# Heavy-chain and light-chain replacements in an antibody Fv against an addiction module protein

Target, addiction module protein from Cyanobacteriota: MTQISPQTIYDNLEFIDRIDIAQSAAYRQLAVEALADPELSLEWRKAIADRLNQANNELTIHLVEEDSY

Starting antibody Fv, heavy chain (HC) and light chain (LC), each numbered sequentially from its first residue: VH: QVQLLESGGKLVKPGGSLRLSCAASGFTLGDYNMIWIRQAPGKGLEWISYIFGVGGVAIYADSLMGRFTISRDNAKNSLYLQMNSLRTEDTAVYYCARDDKFKLSDGGSVLTIAHWGQGTLVTVSS VL: DIVMTQSPLSLPVTPGEPASISCRSSQSLVNDKGKNYLEWYLQKPGQSPQLLIYLASNRFSGVPDRFSGSGSGTDFTLKISRVEAEDAGVYYCMQDLHKSITFGGGTKVEIK

Folding the sequences together gives this model.
Amino acid sequence: MTQISPQTIYDNLEFIDRIDIAQSAAYRQLAVEALADPELSLEWRKAIADRLNQANNELTIHLVEEDSY
Amino acid sequence: QVQLLESGGKLVKPGGSLRLSCAASGFTLGDYNMIWIRQAPGKGLEWISYIFGVGGVAIYADSLMGRFTISRDNAKNSLYLQMNSLRTEDTAVYYCARDDKFKLSDGGSVLTIAHWGQGTLVTVSS
Amino acid sequence: DIVMTQSPLSLPVTPGEPASISCRSSQSLVNDKGKNYLEWYLQKPGQSPQLLIYLASNRFSGVPDRFSGSGSGTDFTLKISRVEAEDAGVYYCMQDLHKSITFGGGTKVEIK
Repeated sequence: MTQISPQTIYDNLEFIDRIDIAQSAAYRQLAVEALADPELSLEWRKAIADRLNQANNELTIHLVEEDSY
Repeated sequence: QVQLLESGGKLVKPGGSLRLSCAASGFTLGDYNMIWIRQAPGKGLEWISYIFGVGGVAIYADSLMGRFTISRDNAKNSLYLQMNSLRTEDTAVYYCARDDKFKLSDGGSVLTIAHWGQGTLVTVSS
Repeated sequence: DIVMTQSPLSLPVTPGEPASISCRSSQSLVNDKGKNYLEWYLQKPGQSPQLLIYLASNRFSGVPDRFSGSGSGTDFTLKISRVEAEDAGVYYCMQDLHKSITFGGGTKVEIK
């Protein structure tokens, strides 16, 4: 009931590079906690991990592009 | 091209330890979830462990929990399997495999393993 | 633990004839969106396994049309419409929905 759904965790990662840094960090932390949750299906843990990885890579690429000048 | 190459398999006595390595090339290992699967001689495939690309999280087959540890070194683009307290039933070919990130349009993810190593043989015998 | 049971264990087939392999799961493999998380792999002699079918019925890239998958819930079938010599090997079903990854015990297809 007070638990955030895996769908919400997954959806919150979609536009991680378009929200403020504090909110981005909070969403990514919730995703890491979901990965460690043994009650989640592998299907959901894998889906969240894949999107979190993509989100981390997008933040890295975004920073490199801003610094490349 | 994507390649996975396992190494470190050898003859080990029961109760011993062994560390297997999997060298990845053609892709960045840290971007992918990775898998160890084994096959005892004349037997079927058995999943061992799965490590997520992020978050420092790994999962293990229940029957092997506590004896084996999966890890990665992204700087060396390598995956490892530490095996302790080895038993004769651990004799198998050990495969390194990649979760190839097949994503569904509805946001789901399907484990598709299209890239396997050639395997490394571990023999546990007195 | 989820149990994946394949039948038959061994299947001798005459070239050009059809083959059918069954996989049964102790729990439903349907996720909350109605998709069946069941995959089929072929391991040819001396080779690493190769992916044939994902989500019960979708052929992976490069897999010939003679392979088809069907079924839902707990019962799944892989069919080969006309077996060729290169199809010899051991076929495995695999589930990736639940808390673990589970392979079936395998079905050995032998060409007579």

Every structure described here, and every change in binding, was computed; none of it has been confirmed by measurement.

## 1. HC F52I + LC D32E

Seemingly, the HC F52I + LC D32E variant's affinity for the target, compared with that of the starting design, was far lower; this is a prediction. The starting design therefore remained the running best. HC F52, in CDR-H2, had lain against target L42, R45 and A49, while LC D32, in CDR-L1, sat close to target E43, an uncomfortable pairing of two acids. The variant's predicted pose was too uncertain for its new contacts to be read. Isoleucine is greasy but smaller than phenylalanine and not aromatic, so it may have filled the site less well. LC D32E kept the negative charge, so it offered no obvious relief near E43. The two effects cannot be separated here.

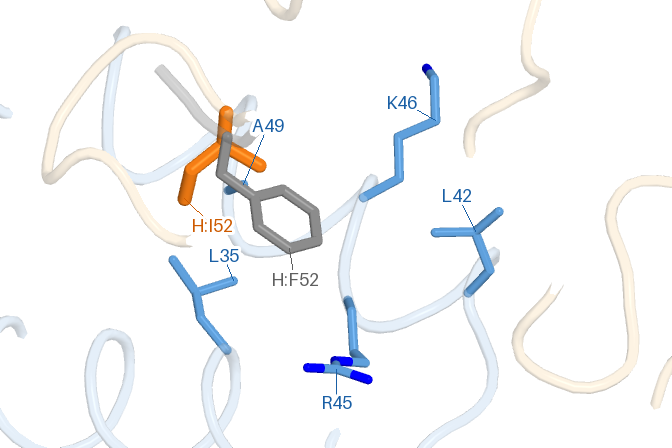
HC F52I laid onto the earlier design's pose, with the old side chain in gray, the new one in orange and target L35, L42, R45, K46 and A49 in blue. Only one of the repeated predictions is pictured each time, with dashes for its possible hydrogen bonds; the text follows the consensus of the predictions, so the two can differ.

## 2. HC G30Y + LC S100K

If HC G30Y + LC S100K was applied to the binder, binding was predicted to stay about flat, and neither replacement was carried forward. HC G30, in CDR-H1, had only brushed target N53; Y30 gained a hydrogen bond to N53 through its own backbone. LC S100, in CDR-L3, had touched target L42 lightly, and K100 held no lasting contact at all. Elsewhere, HC I59 settled against target R45, but the hydrogen bonds from HC N33 to D50 and from HC S109 to K46 disappeared. The gains and losses may simply have offset each other.

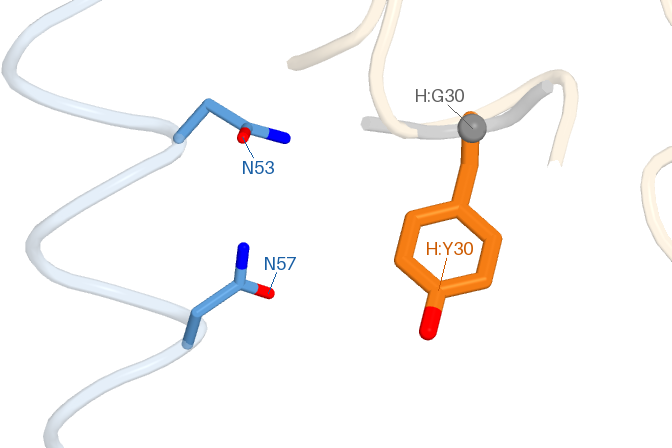
HC G30Y beside target N53 and N57.

## 3. LC L97Q

LC L97Q in the binder, when compared with the running best, was predicted to produce roughly equivalent binding, so L97 stayed. This CDR-L3 leucine had paired backbone to backbone with target L42 and E43, and its side chain had rested on E43. Q97 kept the backbone pairing with L42 but lost both contacts with E43. Around it, HC K101 moved against target D50 and LC D96 formed a salt bridge with target K46, while K46 lost its contacts with HC S109 and HC L111. Much of what position 97 offers comes from its backbone, which may be why a polar side chain was tolerated.

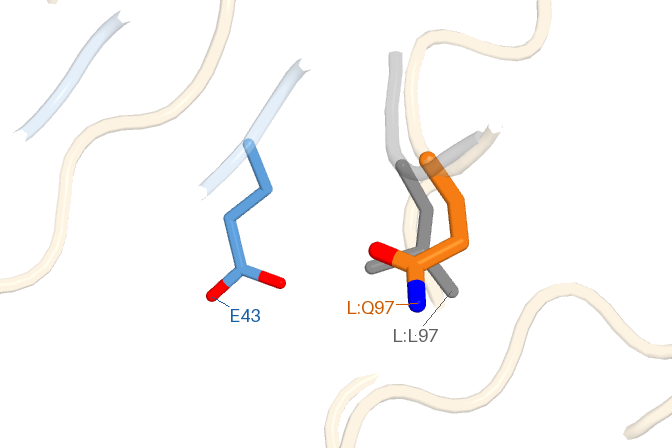
LC L97Q beside target E43.

## 4. HC F52R + HC G107T

Seemingly, the HC F52R + HC G107T variant's affinity for the target, compared with that of the running best, was far lower, again as a prediction. Neither replacement was kept. F52 had covered target L42, R45 and A49, and HC G107, in CDR-H3, had made a hydrogen bond from its backbone to target Y10. No trustworthy pose emerged for the variant, so its contacts are unknown. An arginine at position 52 would put a positive charge near target R45, a plausible source of repulsion, but G107T could have contributed as well.

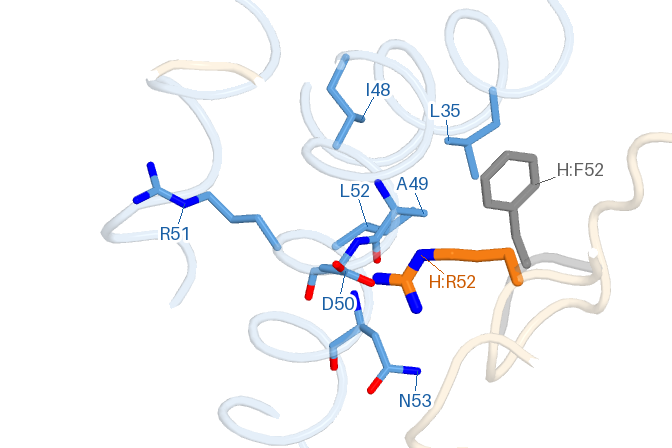
HC F52R laid onto the earlier design's pose, with target L35, I48, A49, D50, R51, L52 and N53.

## 5. HC D31S + LC L97Y

If HC D31S + LC L97Y was applied to the binder, the predicted binding stayed about flat, and both positions kept their original residues. HC D31, in CDR-H1, had only grazed target N53 and N57. S31 made a backbone hydrogen bond to N53 and another hydrogen bond to N57. LC Y97 held on to E43 through both backbone pairing and side-chain contact, but gave up the pairing with L42. HC F52 also reached target L35, and LC D96 bridged to K46. Against that, HC V54 came away from A49, and K46 lost its salt bridge with HC D99 and its hydrogen bond with HC S109. New polar contacts at the edge seem to have been paid for elsewhere.

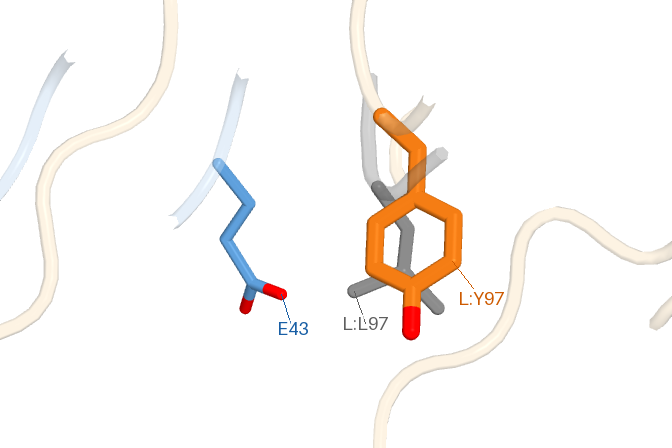
LC L97Y beside target E43.

## 6. LC K33E

LC K33E in the binder, when compared with the running best, was expected to produce about equivalent binding, and K33 was retained. This CDR-L1 lysine had made slight contact with target Q7; E33 had no lasting contact. The hydrogen bond between HC S109 and target K46 also went, as did the close approach of LC D32 to target E43. Reversing the charge probably mattered little because the original side chain was doing so little at the interface.

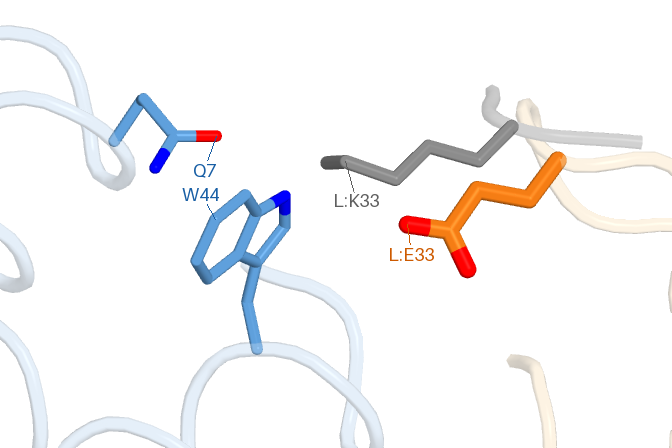
LC K33E with target Q7 and W44.

## 7. HC G108F + HC S109Y

Seemingly, the HC G108F + HC S109Y variant's affinity for the target, compared with that of the running best, was higher, by prediction. Both CDR-H3 replacements were carried forward. G108 had offered the target nothing steady, whereas F108 lay against Y10, E43, W44 and A47. S109 had hydrogen-bonded to K46 and D50 and touched A47; Y109 instead made a backbone hydrogen bond to K46 and placed its ring against K46 and D50. HC K101 and LC D96 gained salt bridges with D50 and K46. The hydrogen bond from HC N33 to D50 and the salt bridge from HC D99 to K46 were lost. A likely reason for the improvement is the added aromatic surface facing Y10 and W44, though the share owed to each replacement is unknown.

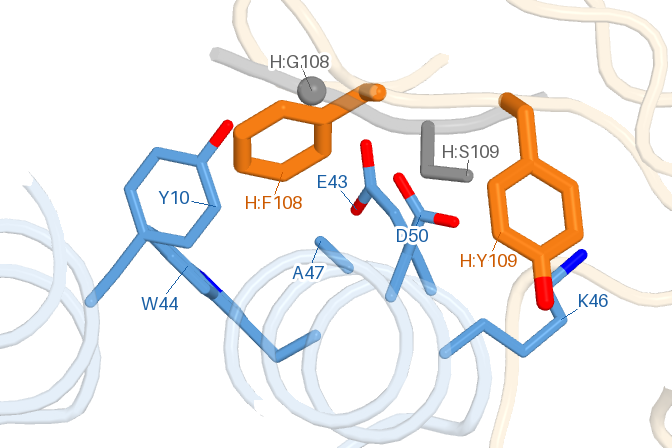
HC G108F and HC S109Y with target Y10, E43, W44, K46, A47 and D50.

## 8. HC D31E + HC D99V

If HC D31E + HC D99V was applied to the binder, binding was predicted to go down by a large margin, and the running best was unchanged. In that design D31 made light contact with target N53, and D99, in CDR-H3, made light contact with target K46. The variant had no reliable pose, so the contacts do not explain the size of the loss. Valine does remove a negative charge near K46, which could hurt, while D31E preserves charge and adds only length. Which replacement was responsible remains open.

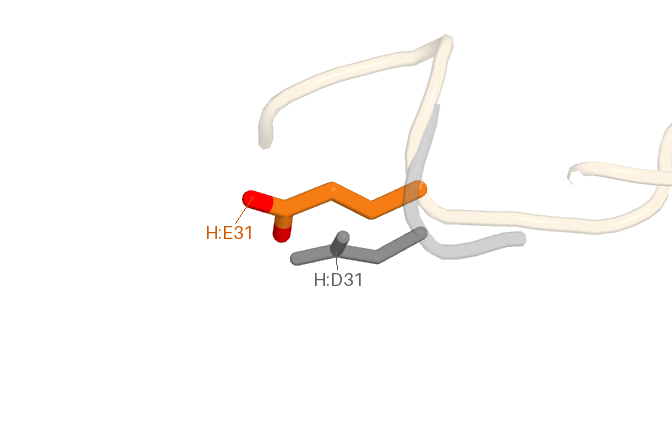
HC D31E, with no target residue close enough to be drawn.

## 9. HC L111D

HC L111D in the binder, when compared with the running best, was predicted to produce tighter binding, and D111 was carried forward. The leucine, in CDR-H3, had scarcely met target K46. The aspartate lay against K46, though it also came near the acidic D50. HC D99 regained its salt bridge with K46, HC N33 its hydrogen bond to D50, and HC D31 made a backbone hydrogen bond to N53. In exchange, HC K101 lost its salt bridge with D50, and F108 moved off Y10 and E43. The simplest inference is that a negative charge suits the neighborhood of K46 better than a greasy side chain, enough to outweigh the proximity of D50.

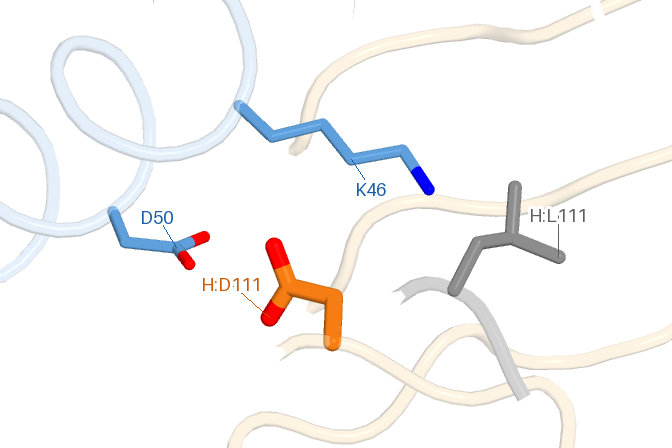
HC L111D beside target K46 and D50.

## 10. HC G53A + HC K101P

Seemingly, the HC G53A + HC K101P variant's affinity for the target, compared with that of the running best, was higher, once more a prediction. Both replacements were carried forward. At the altered positions little changed: A53, in CDR-H2, touched target N53 as lightly as glycine had, and P101, in CDR-H3, still lay against D50. The whole pose shifted, however. F108 returned to Y10 and W44, and G107 recovered its backbone hydrogen bond to Y10. The improvement may come from this better seating of CDR-H3, but the contacts do not show which replacement brought it about.

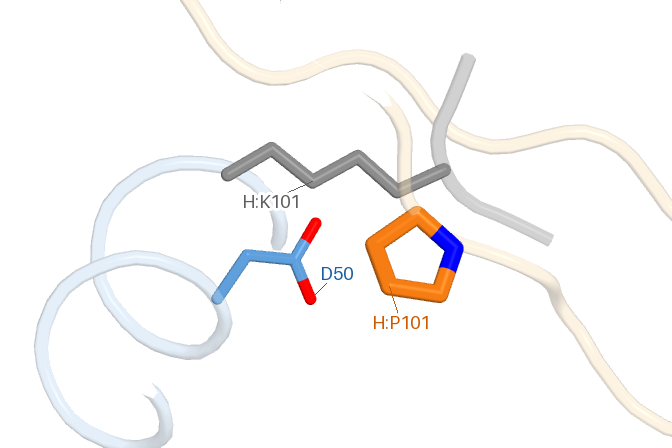
HC K101P beside target D50.

## 11. HC F52V + LC S100L

If HC F52V + LC S100L was applied to the binder, binding was predicted to go down sharply, and neither replacement was kept. In the running best, F52 covered target L35, R45, K46 and A49. V52 reached only R45 and A49, and HC V54 lost its contact with A49. LC L100 touched L42 as faintly as serine had. Valine's smaller, non-aromatic side chain probably leaves part of this surface uncovered, although LC S100L was not tested separately.

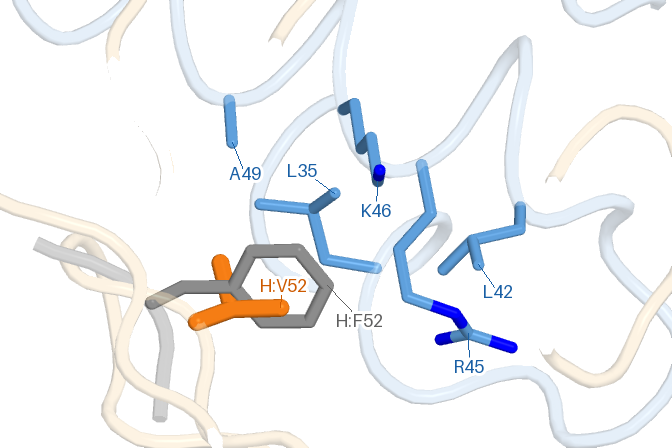
HC F52V with target L35, L42, R45, K46 and A49.

## 12. HC V54G + HC Y109T

HC V54G + HC Y109T in the binder, when compared with the running best, was predicted to produce looser binding, so V54 and Y109 stayed. V54, in CDR-H2, had rested on target A49, L52 and N53; G54 only skimmed N53. Y109 had lain against Y10, A47, D50 and R51 and made a backbone hydrogen bond to Y10, whereas T109 held nothing steadily. G107 and F108 also lost their contacts with Y10. New hydrogen bonds from HC D31 to N53 and N57 did not make up the difference. Both replacements removed side-chain bulk, the probable cause, in unknown proportions.

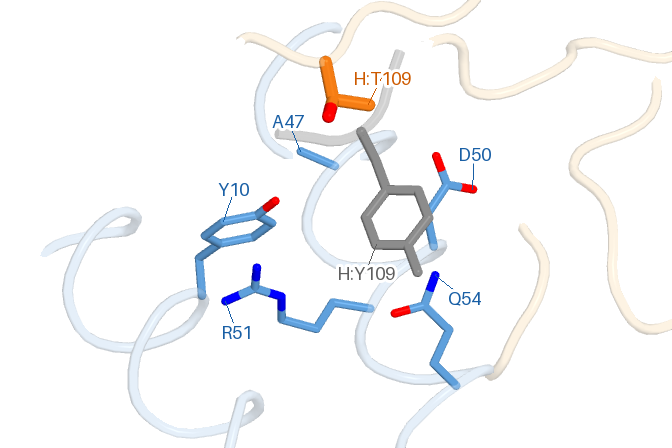
HC Y109T with target Y10, A47, D50, R51 and Q54.

## 13. HC F52N

Seemingly, the HC F52N variant's affinity for the target, compared with that of the running best, was far lower, as modelled, and F52 was retained. Asparagine kept contact with target R45 but lost L35, K46 and A49. HC V54 came off A49 and LC I101 came off L42, while HC I59 moved onto L42. With no other replacement present, the predicted loss belongs to position 52. A small polar side chain is a poor substitute for an aromatic ring over this largely greasy patch.

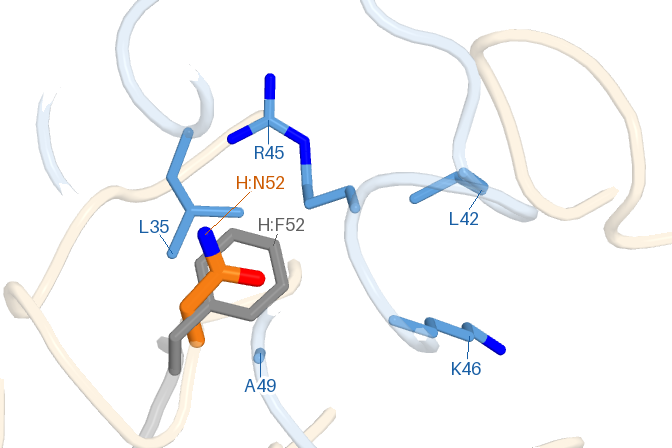
HC F52N with target L35, L42, R45, K46 and A49.

## 14. HC V54A + HC Y109K

If HC V54A + HC Y109K was applied to the binder, binding was predicted to go down by a wide margin, and the running best stood. A54 still met target L52 and N53 but not A49. K109 lost all of tyrosine's contacts and ended up close to target R51, positive against positive. F52 also let go of L35, P101 of D50, and G107 of Y10. The lost aromatic surface and the charge clash at position 109 offer a reasonable explanation, with V54A a possible contributor.

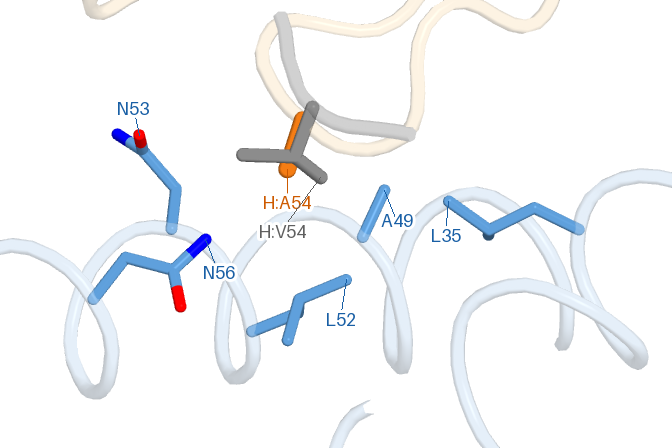
HC V54A with target L35, A49, L52, N53 and N56.

## 15. HC D31Y

HC D31Y in the binder, when compared with the running best, was predicted to produce about equivalent binding, and D31 was kept. Both residues made a backbone hydrogen bond to target N53. Y31 added contacts with N57 and L59, and CDR-H3 residues P101, F102 and K103 reached target I61, V64 and H62. The contacts do not explain why this larger footprint brought no predicted gain.

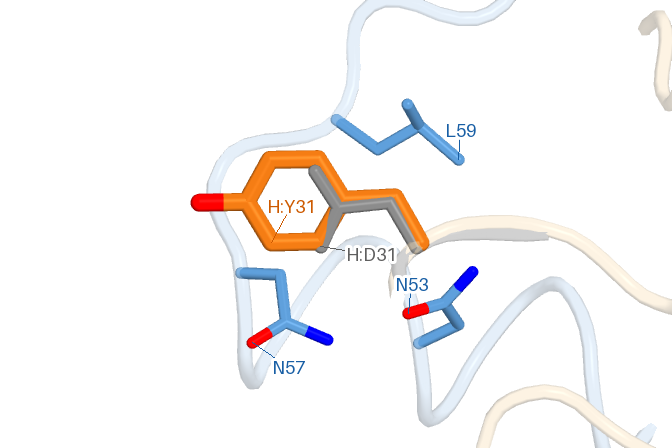
HC D31Y, with the old binder laid onto the new pose, beside target N53, N57 and L59.

## 16. HC I59A

Seemingly, the HC I59A variant's affinity for the target, compared with that of the running best, was about the same, by prediction, and I59 was retained. Both isoleucine and alanine, at the end of CDR-H2, made only faint contact with target L42 and R45. F52 lost its contact with L35, but the trim at position 59 itself removed little, which fits the flat result.

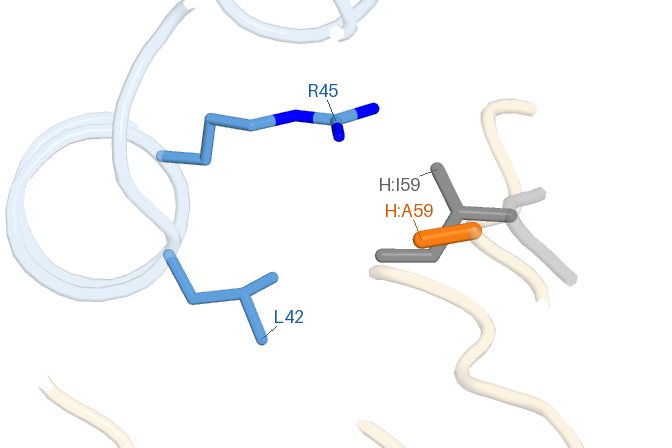
HC I59A beside target L42 and R45.

## The final design

The overall best was the design that came out of trial 10, carrying HC G53A, K101P, G108F, S109Y and L111D, with the light chain unchanged. Its affinity was predicted to be far higher than that of the starting design.

Final design, HC and LC: VH: QVQLLESGGKLVKPGGSLRLSCAASGFTLGDYNMIWIRQAPGKGLEWISYIFAVGGVAIYADSLMGRFTISRDNAKNSLYLQMNSLRTEDTAVYYCARDDPFKLSDGFYVDTIAHWGQGTLVTVSS VL: DIVMTQSPLSLPVTPGEPASISCRSSQSLVNDKGKNYLEWYLQKPGQSPQLLIYLASNRFSGVPDRFSGSGSGTDFTLKISRVEAEDAGVYYCMQDLHKSITFGGGTKVEIK

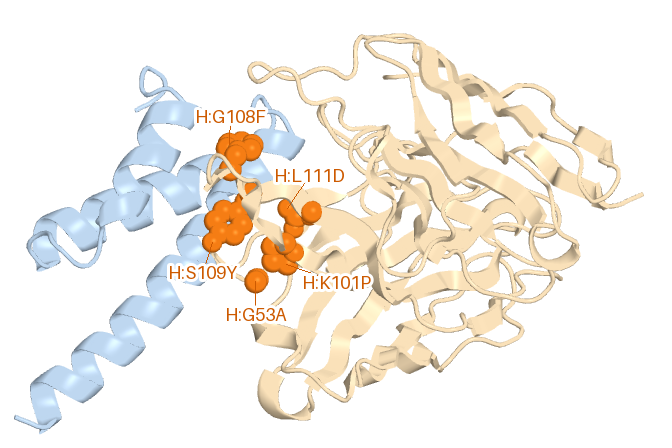
The whole final complex, with the target in pale blue, the binder in pale orange and the side chains that differ from the start as orange spheres.

## What this target wants from a binder

The predictions favor a large aromatic side chain at HC 52, over target L35, R45, K46 and A49. Asparagine alone was predicted to be far worse there, and isoleucine, arginine and valine fared as badly in company with other replacements. They also favor aromatic residues at HC 108 and 109, against Y10, W44 and A47, although these arrived together. Threonine or lysine at 109 coincided with losses, but always alongside a smaller residue at HC 54, where valine is the safer choice.

Near target K46, acidic side chains are favored: HC D111 has the clearest support, and HC D99 is best left alone, though its only test was shared. Added positive charge near R45 or R51 looks unwise. HC A53 and P101 are worth keeping as a pair, without a claim for either one.

Elsewhere there is freedom. HC 31 accepted tyrosine alone and serine in a pair, LC 97 accepted glutamine alone and tyrosine in a pair, and LC K33E and HC I59A changed little. These positions are predicted to be better suited to tuning other properties than to gaining affinity.